Student: The target is a PilZ domain-containing protein from Paenibacillus: MLQERQHQITVSIRVMKIGELNIHGKSHSVTPLELLPSGLVFLCPWEIPIHTNVILGYEIDDNVDHILLSGRIESRGLFYGRQLYHTEFYTDGDKKTRIVGMLNRMMFGHNDSNKISLYN

The starting binder is a nanobody: QLQLVESGGGLVQAGGSMRLSCAASGTGNPVYMGWHRQAPGKQRELVALISIFRTYYDDSVKGRFTISRDNTKNTVYLQMNSLKVEDTAVYYCAAALGWKIGIAYWGQGTQVTVSS

Modelled complex:
Amino acid sequence: MLQERQHQITVSIRVMKIGELNIHGKSHSVTPLELLPSGLVFLCPWEIPIHTNVILGYEIDDNVDHILLSGRIESRGLFYGRQLYHTEFYTDGDKKTRIVGMLNRMMFGHNDSNKISLYN
Amino acid sequence: QLQLVESGGGLVQAGGSMRLSCAASGTGNPVYMGWHRQAPGKQRELVALISIFRTYYDDSVKGRFTISRDNTKNTVYLQMNSLKVEDTAVYYCAAALGWKIGIAYWGQGTQVTVSS
Repeated sequence: MLQERQHQITVSIRVMKIGELNIHGKSHSVTPLELLPSGLVFLCPWEIPIHTNVILGYEIDDNVDHILLSGRIESRGLFYGRQLYHTEFYTDGDKKTRIVGMLNRMMFGHNDSNKISLYN
Repeated sequence: QLQLVESGGGLVQAGGSMRLSCAASGTGNPVYMGWHRQAPGKQRELVALISIFRTYYDDSVKGRFTISRDNTKNTVYLQMNSLKVEDTAVYYCAAALGWKIGIAYWGQGTQVTVSS
């Protein structure tokens, strides 16, 4: 059976800053529900403080590119009883373009070999 | 399995407006739906995406184009305002079903021609 795993996107987070306090938080894998060049929506089992300015670090990898960036938490809610976080990236043009590249690889991936030639 | 059918393209003068529609039929609930375009001699490029929570626009169309989605009809729309000659392209609807599996489906494309 042929497996095409090179375009799967994985996301890890760490807390970098709470208010004015710099944190060397541990990296944790999270379940992404949405990735856009502007930000990330993810599920996380713990409550991250949202009443203070919290800055997260992100590692986003699809086996072709590995992007390190940071961003702020916009809001927290519940999604089927789990903590759901809406976040916004601090991006420049390079990182935005690279995230678009990851999304294009995910969407244009090898689920239909006839469509691969459209992008060569 | 999804099938995507675009409609709404055609000829329009610069400064004009046009609305594209993309109807999805079949099984599955896409995580992403969106629009790509391919101008003559260029690679297909992402124009706009809509997901469950947010939208994204390429910088070249931001403020002029609006993507929207009717989940009850499995249809995505692209409202294009203040059209420019540079927007001339074949516009393709796309949908992705799974986040970690990355399955994507494409429509046949619809021509948009913007005349000066």

Where do they meet?

Tutor: The nanobody's CDR2 lies against the target strand around Glu34, while framework and CDR3 residues cover the target helix carrying Met106, Met107 and Phe108. Numbering is sequential along each chain, with no antibody scheme. All structures and outcomes here are computed, and none is measured.

Student: The first trial combines p.Ser51Gly, p.Ala104Gly and p.Tyr105Phe. Ser51 hydrogen-bonds to target Glu34, Ala104 rests on target Met107, and Tyr105 has no lasting contact. What happens?

Tutor: Predicted binding is stronger, so this becomes the reference, the best design so far and the basis for further mutations. The binder shifts, and the backbones of its Gly104 and Ile52 bond to target Met107 and Glu34, respectively. Gly51 and Phe105 only graze the target. Smaller side chains may let the backbones approach, but this trial cannot apportion credit.

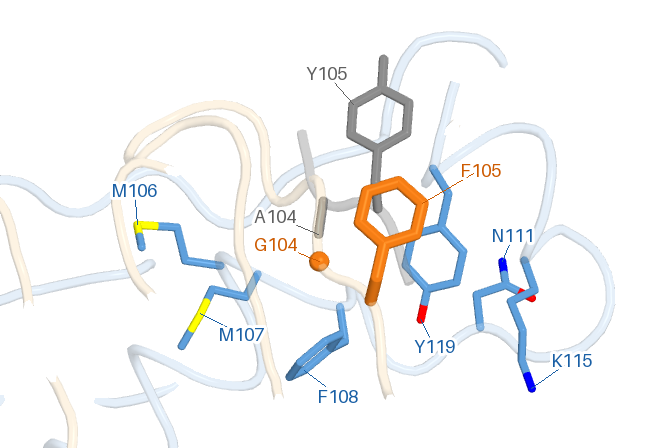
Binder p.Ala104Gly and p.Tyr105Phe near target Met107 and Phe108, with old side chains gray, new ones orange and target residues blue. These views use one predicted model apiece and draw its polar contacts as dashes; a bond that most other predictions lack is treated as absent in the text.

Student: Next come p.Leu49Tyr, p.Phe53Tyr and p.Gly102Phe. Leu49 touches target Leu36, Phe53 lies against target Leu33, Glu34, Val41, Leu84 and His86, and Gly102 skims the helix.

Tutor: This scores below the reference and is dropped. In a shifted pose, Tyr49 adds target Met107 and Phe102 meets the helix, but Tyr53 loses target Leu33 and Leu84. Its hydroxyl may suit that largely nonpolar patch poorly, though the other mutations could contribute.

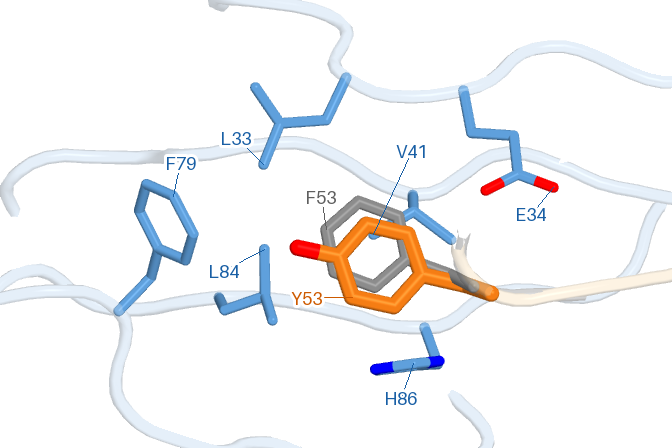
Binder p.Phe53Tyr beside target Val41, Leu84 and His86.

Student: What about p.Trp99Ile alone? This CDR3 tryptophan contacts target Ile9, Pro32, Leu35 and Met106.

Tutor: It is predicted to be beneficial and joins the reference. Ile99 keeps those partners except Leu35, the pose adjusts, and binder Tyr56 reaches target Val100. A compact hydrophobic side chain probably lets the rest of the binder settle better.

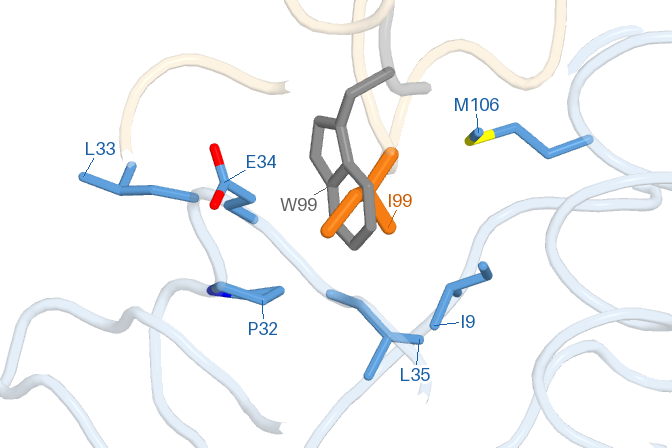
Binder p.Trp99Ile among target Ile9, Pro32 and Met106.

Student: Then p.Gly51Ser restores serine in CDR2, where glycine hardly reaches target Glu34.

Tutor: It underperforms in silico, so glycine stays. Serine regains its hydrogen bond to target Glu34, but binder Leu49 loses target Leu36. This isolates a preference for glycine over serine, perhaps because even a small side chain hinders neighboring packing. An added hydrogen bond need not be a net gain.

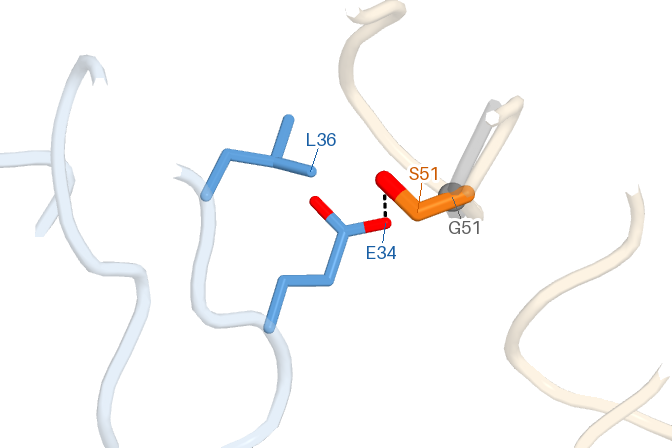
Binder p.Gly51Ser with target Glu34 and Leu36.

Student: How does p.Gly102Ala fare? This CDR3 glycine just brushes target Met106.

Tutor: It is predicted to be neutral, and the reference stands. The new methyl group rests on target Met106, apparently adding too little to matter.

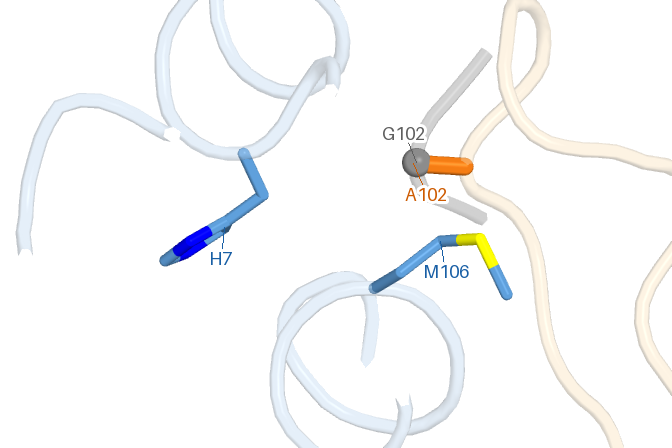
Binder p.Gly102Ala near target His7 and Met106.

Student: Consider p.Leu49Lys, p.Phe53Val and p.Lys100Asn. Leu49 now touches target Leu36 and Met107, Phe53 covers the patch around target Val41, and Lys100 grazes target Gln8.

Tutor: Predicted binding is weaker, so none is kept. The binder sits differently. Lys49 trades its nonpolar contacts for a bond to the backbone of target Ser117, Val53 loses target Leu84, and Asn100 bonds to the backbone of target Ile9. Lost hydrophobic packing plausibly outweighs the polar gains.

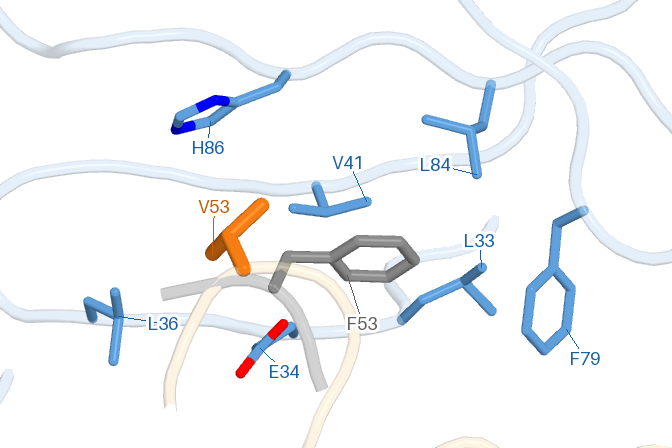
Binder p.Phe53Val facing target Val41, Leu84 and His86.

Student: And p.Ile52Lys, p.Phe53Thr and p.Ile99Asn? Ile52 bonds through its backbone to target Glu34, Phe53 occupies the same patch, and Ile99 touches target Ile9, Pro32 and Met106.

Tutor: The variant scores far below the reference and is discarded. Lys52 keeps the backbone bond. Thr53 adds a hydrogen bond to target Glu34 but loses target Val41 and Leu84, while Asn99 finds no stable partner. Making both hydrophobic positions polar is the likely cost, although their shares are unknown.

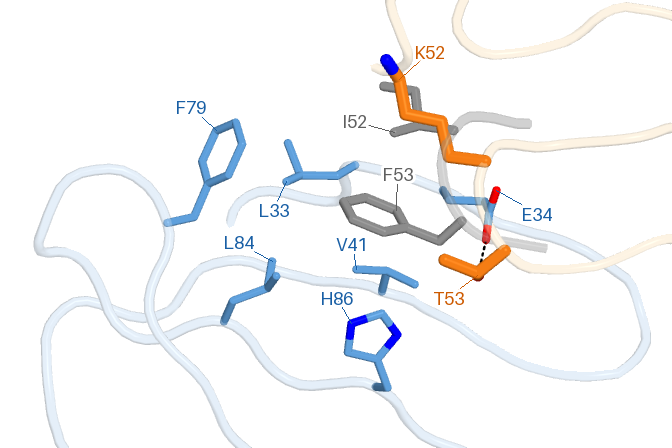
Binder p.Phe53Thr and p.Ile52Lys near target Glu34, Val41 and His86.

Student: Another trial has p.Tyr32Arg, p.Thr55Glu and p.Ile99Arg. In CDR1, Tyr32 bonds to the backbone of target Leu35 and packs between strand and helix. Thr55 skims target Leu36 and Ser38, and Ile99 sits as before.

Tutor: It is inferior by the score, leaving the reference unchanged. Arg32 only brushes the helix, Glu55 stays peripheral, and Arg99 moves to target Leu33. The shifted binder gains CDR3 backbone bonds to the helix but loses the bond from its His36 to target Asn104. Charged side chains probably replace the original packing poorly.

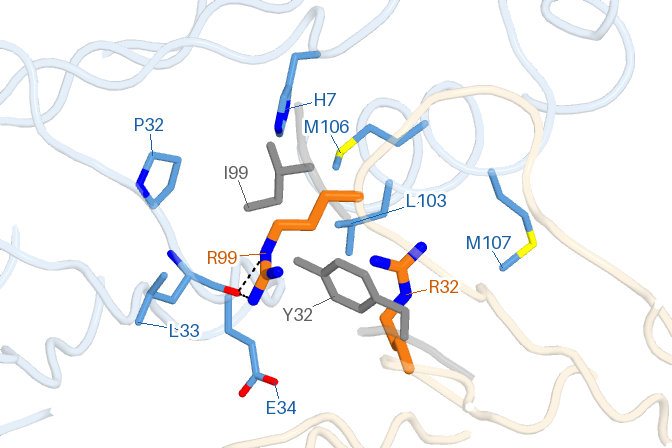
Binder p.Ile99Arg and p.Tyr32Arg with target Leu33, Leu103 and Met107.

Student: Does reversing a charge with p.Lys100Asp matter? Lys100 makes only glancing contact with target Gln8.

Tutor: Predicted binding is about the same, so lysine remains. The Asp100 backbone bonds to target Gln8, and binder Ala96 switches from target Met107 to Met106. Charge seems unimportant at this edge.

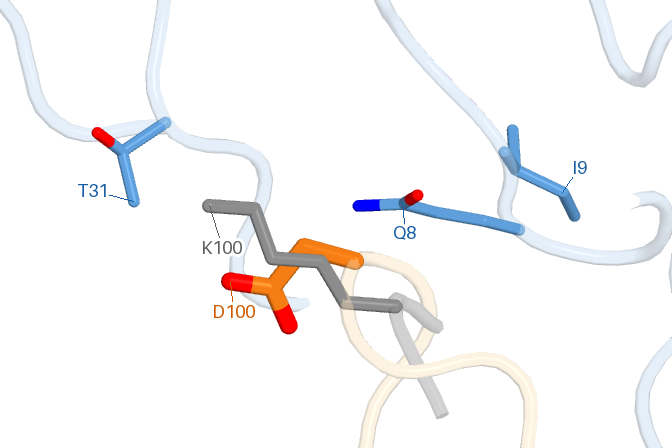
Binder p.Lys100Asp beside target Gln8, Ile9 and Thr31.

Student: What of p.Ile52Leu, where the binder's backbone bonds to target Glu34?

Tutor: It scores level with the reference and is not adopted. Leucine makes the same bond, as expected for a contact that does not use the side chain.

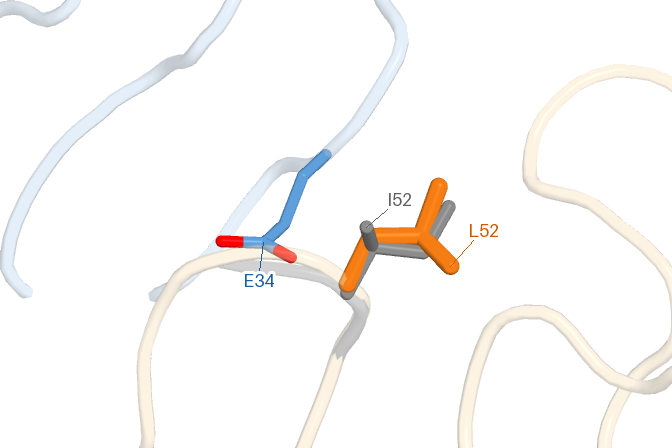
Binder p.Ile52Leu next to target Glu34.

Student: Within CDR3, take p.Ala94His, p.Ile101Asn and p.Gly104Tyr. Ala94 touches target Phe108, Ile101 has no regular partner, and Gly104 shares a backbone bond with target Met107.

Tutor: Together they are predicted to be deleterious and are set aside. His94 contacts target Met107 instead, and Asn101 stays unengaged. Tyr104 lies on the helix but loses the backbone bond, suggesting that added bulk holds the loop's backbone away.

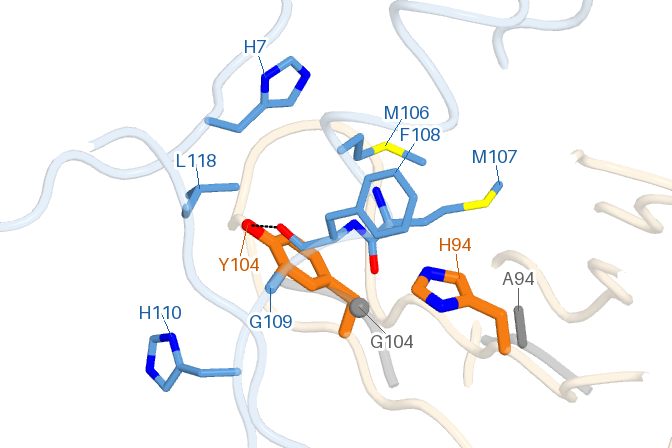
Binder p.Gly104Tyr and p.Ala94His against target Met106, Met107 and Phe108.

Student: Next door is p.Ile103Arg. The isoleucine scarcely meets target Met106.

Tutor: The result is a tie in silico, and the reference holds. Arg103 only grazes target Met106 and Asn111. Binder Trp106 gains target Met107, while binder Leu46 and Leu49 lose contacts, so the changes may offset each other.

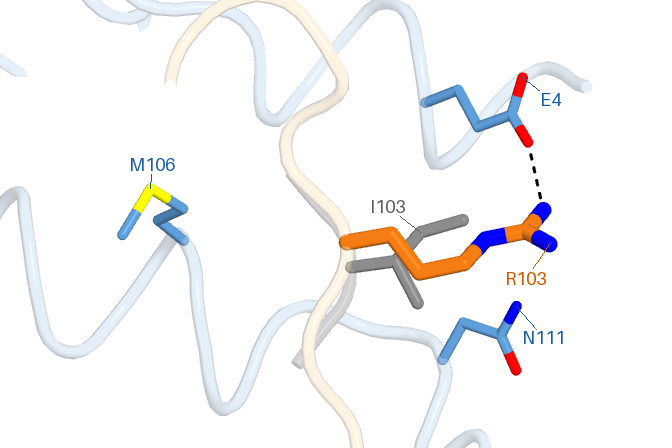
Binder p.Ile103Arg near target Met106 and Asn111.

Student: And p.Ile103Val, shortening that same lightly engaged side chain?

Tutor: That too is predicted to be neutral and is not carried forward. Val103 forms a backbone bond with target Met106, which apparently is not enough to make a difference.

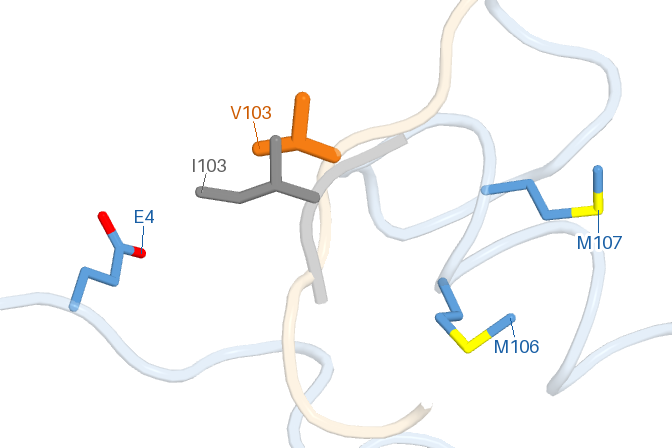
Binder p.Ile103Val alongside target Met106 and Met107.

Student: What happens with p.Phe53Tyr, p.Gly98Trp and p.Phe105Ile? Phe53 contacts target Glu34, Val41, Leu84 and His86, Gly98 brushes target Met106, and Phe105 has no persistent contact.

Tutor: The reference outperforms this variant in silico and is retained. Tyr53 again loses target Leu84, Trp98 and Ile105 make only faint contacts, and binder Ile99 loses target Met106. Suspicion falls on the hydroxyl again, but tyrosine is never tested alone, and the tryptophan could disturb CDR3.

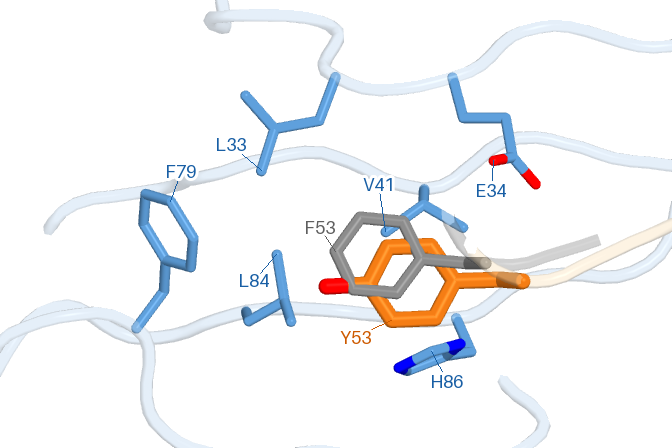
Binder p.Phe53Tyr amid target Glu34, Val41, Leu84 and His86.

Student: How about p.Gly51Ile, p.Ile99Leu and p.Gly104Ala? Gly51 lies just by target Glu34, Ile99 touches target Ile9, Pro32 and Met106, and Gly104 bonds to the backbone of target Met107.

Tutor: Predicted binding is far weaker, and the set is rejected. The binder cannot be placed reliably, so no contacts explain the result. Crowding at binder position 51 would fit the serine outcome, but that is conjecture.

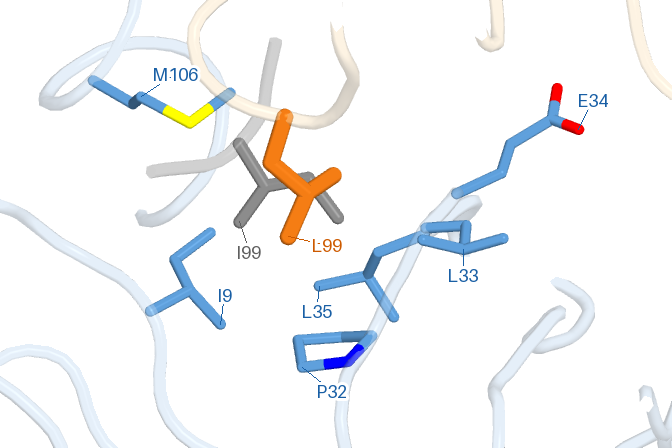
Binder p.Ile99Leu with target Ile9, Pro32 and Met106.

Student: And p.Ile103Gly, p.Gly104Ala and p.Phe105Tyr? Ile103 skims target Met106, Gly104 has its backbone bond to target Met107, and Phe105 lacks a steady partner.

Tutor: This is superior by the score and becomes the reference. Gly103 bonds backbone to backbone with target Met106. Ala104 keeps the bond to target Met107 and packs against it, while binder Ala96 loses that contact. Tyr105 stays free, and binder Arg54 gains target Gly39. Glycine's flexibility may help the loop fit the helix while alanine adds packing, but no mutation is isolated.

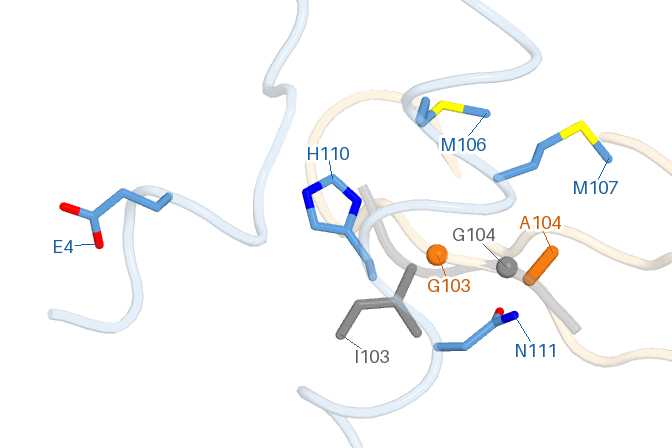
Binder p.Gly104Ala and p.Ile103Gly beside target Met106 and Met107.

Student: Which design ranks highest overall?

Tutor: That one, which scores far above the start and has a confidently predicted interface. Its net changes are p.Ser51Gly, p.Trp99Ile and p.Ile103Gly, since binder positions 104 and 105 return to their starting residues.

Its sequence is: QLQLVESGGGLVQAGGSMRLSCAASGTGNPVYMGWHRQAPGKQRELVALIGIFRTYYDDSVKGRFTISRDNTKNTVYLQMNSLKVEDTAVYYCAAALGIKIGGAYWGQGTQVTVSS

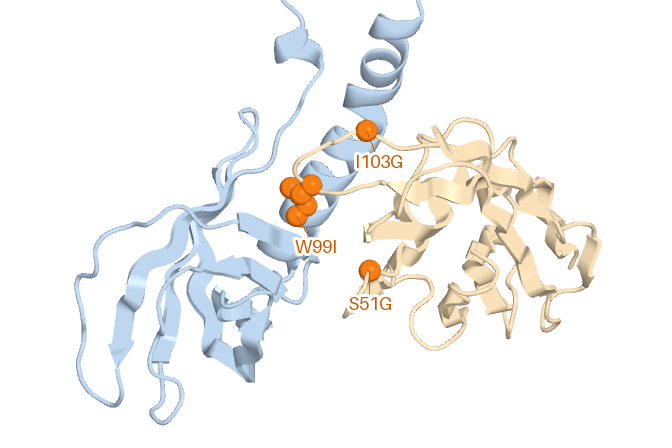
The whole final complex, with the target pale blue, the binder pale orange and side chains that differ from the start as orange spheres.

Student: So what does this target want from a binder?

Tutor: The predictions favor close backbone contact flanked by fitted hydrophobic side chains. Along the strand, they favor glycine at binder position 51, backbone bonds from positions 52 to 54 to target Glu34, and Phe53 against target Val41 and His86. Binder Tyr32 spans strand and helix, and Ile99 suits target Ile9 and Pro32 better than tryptophan does. The case for Tyr32 and Phe53 rests on combined mutations.

At the helix, they favor small residues at binder positions 103 and 104, bonded to the backbones of target Met106 and Met107. Binder His36, Leu46, Tyr56 and Trp106 also touch this helix, and binder Arg54 forms a salt bridge with target Glu74, though none of these is varied. Binder positions 52, 100 and 102 tolerate the single substitutions tried.

The predictions argue against adding a side chain at binder position 51 and, less certainly, against polar or charged replacements at 32, 49, 53 and 99, or bulk at 94 and 104.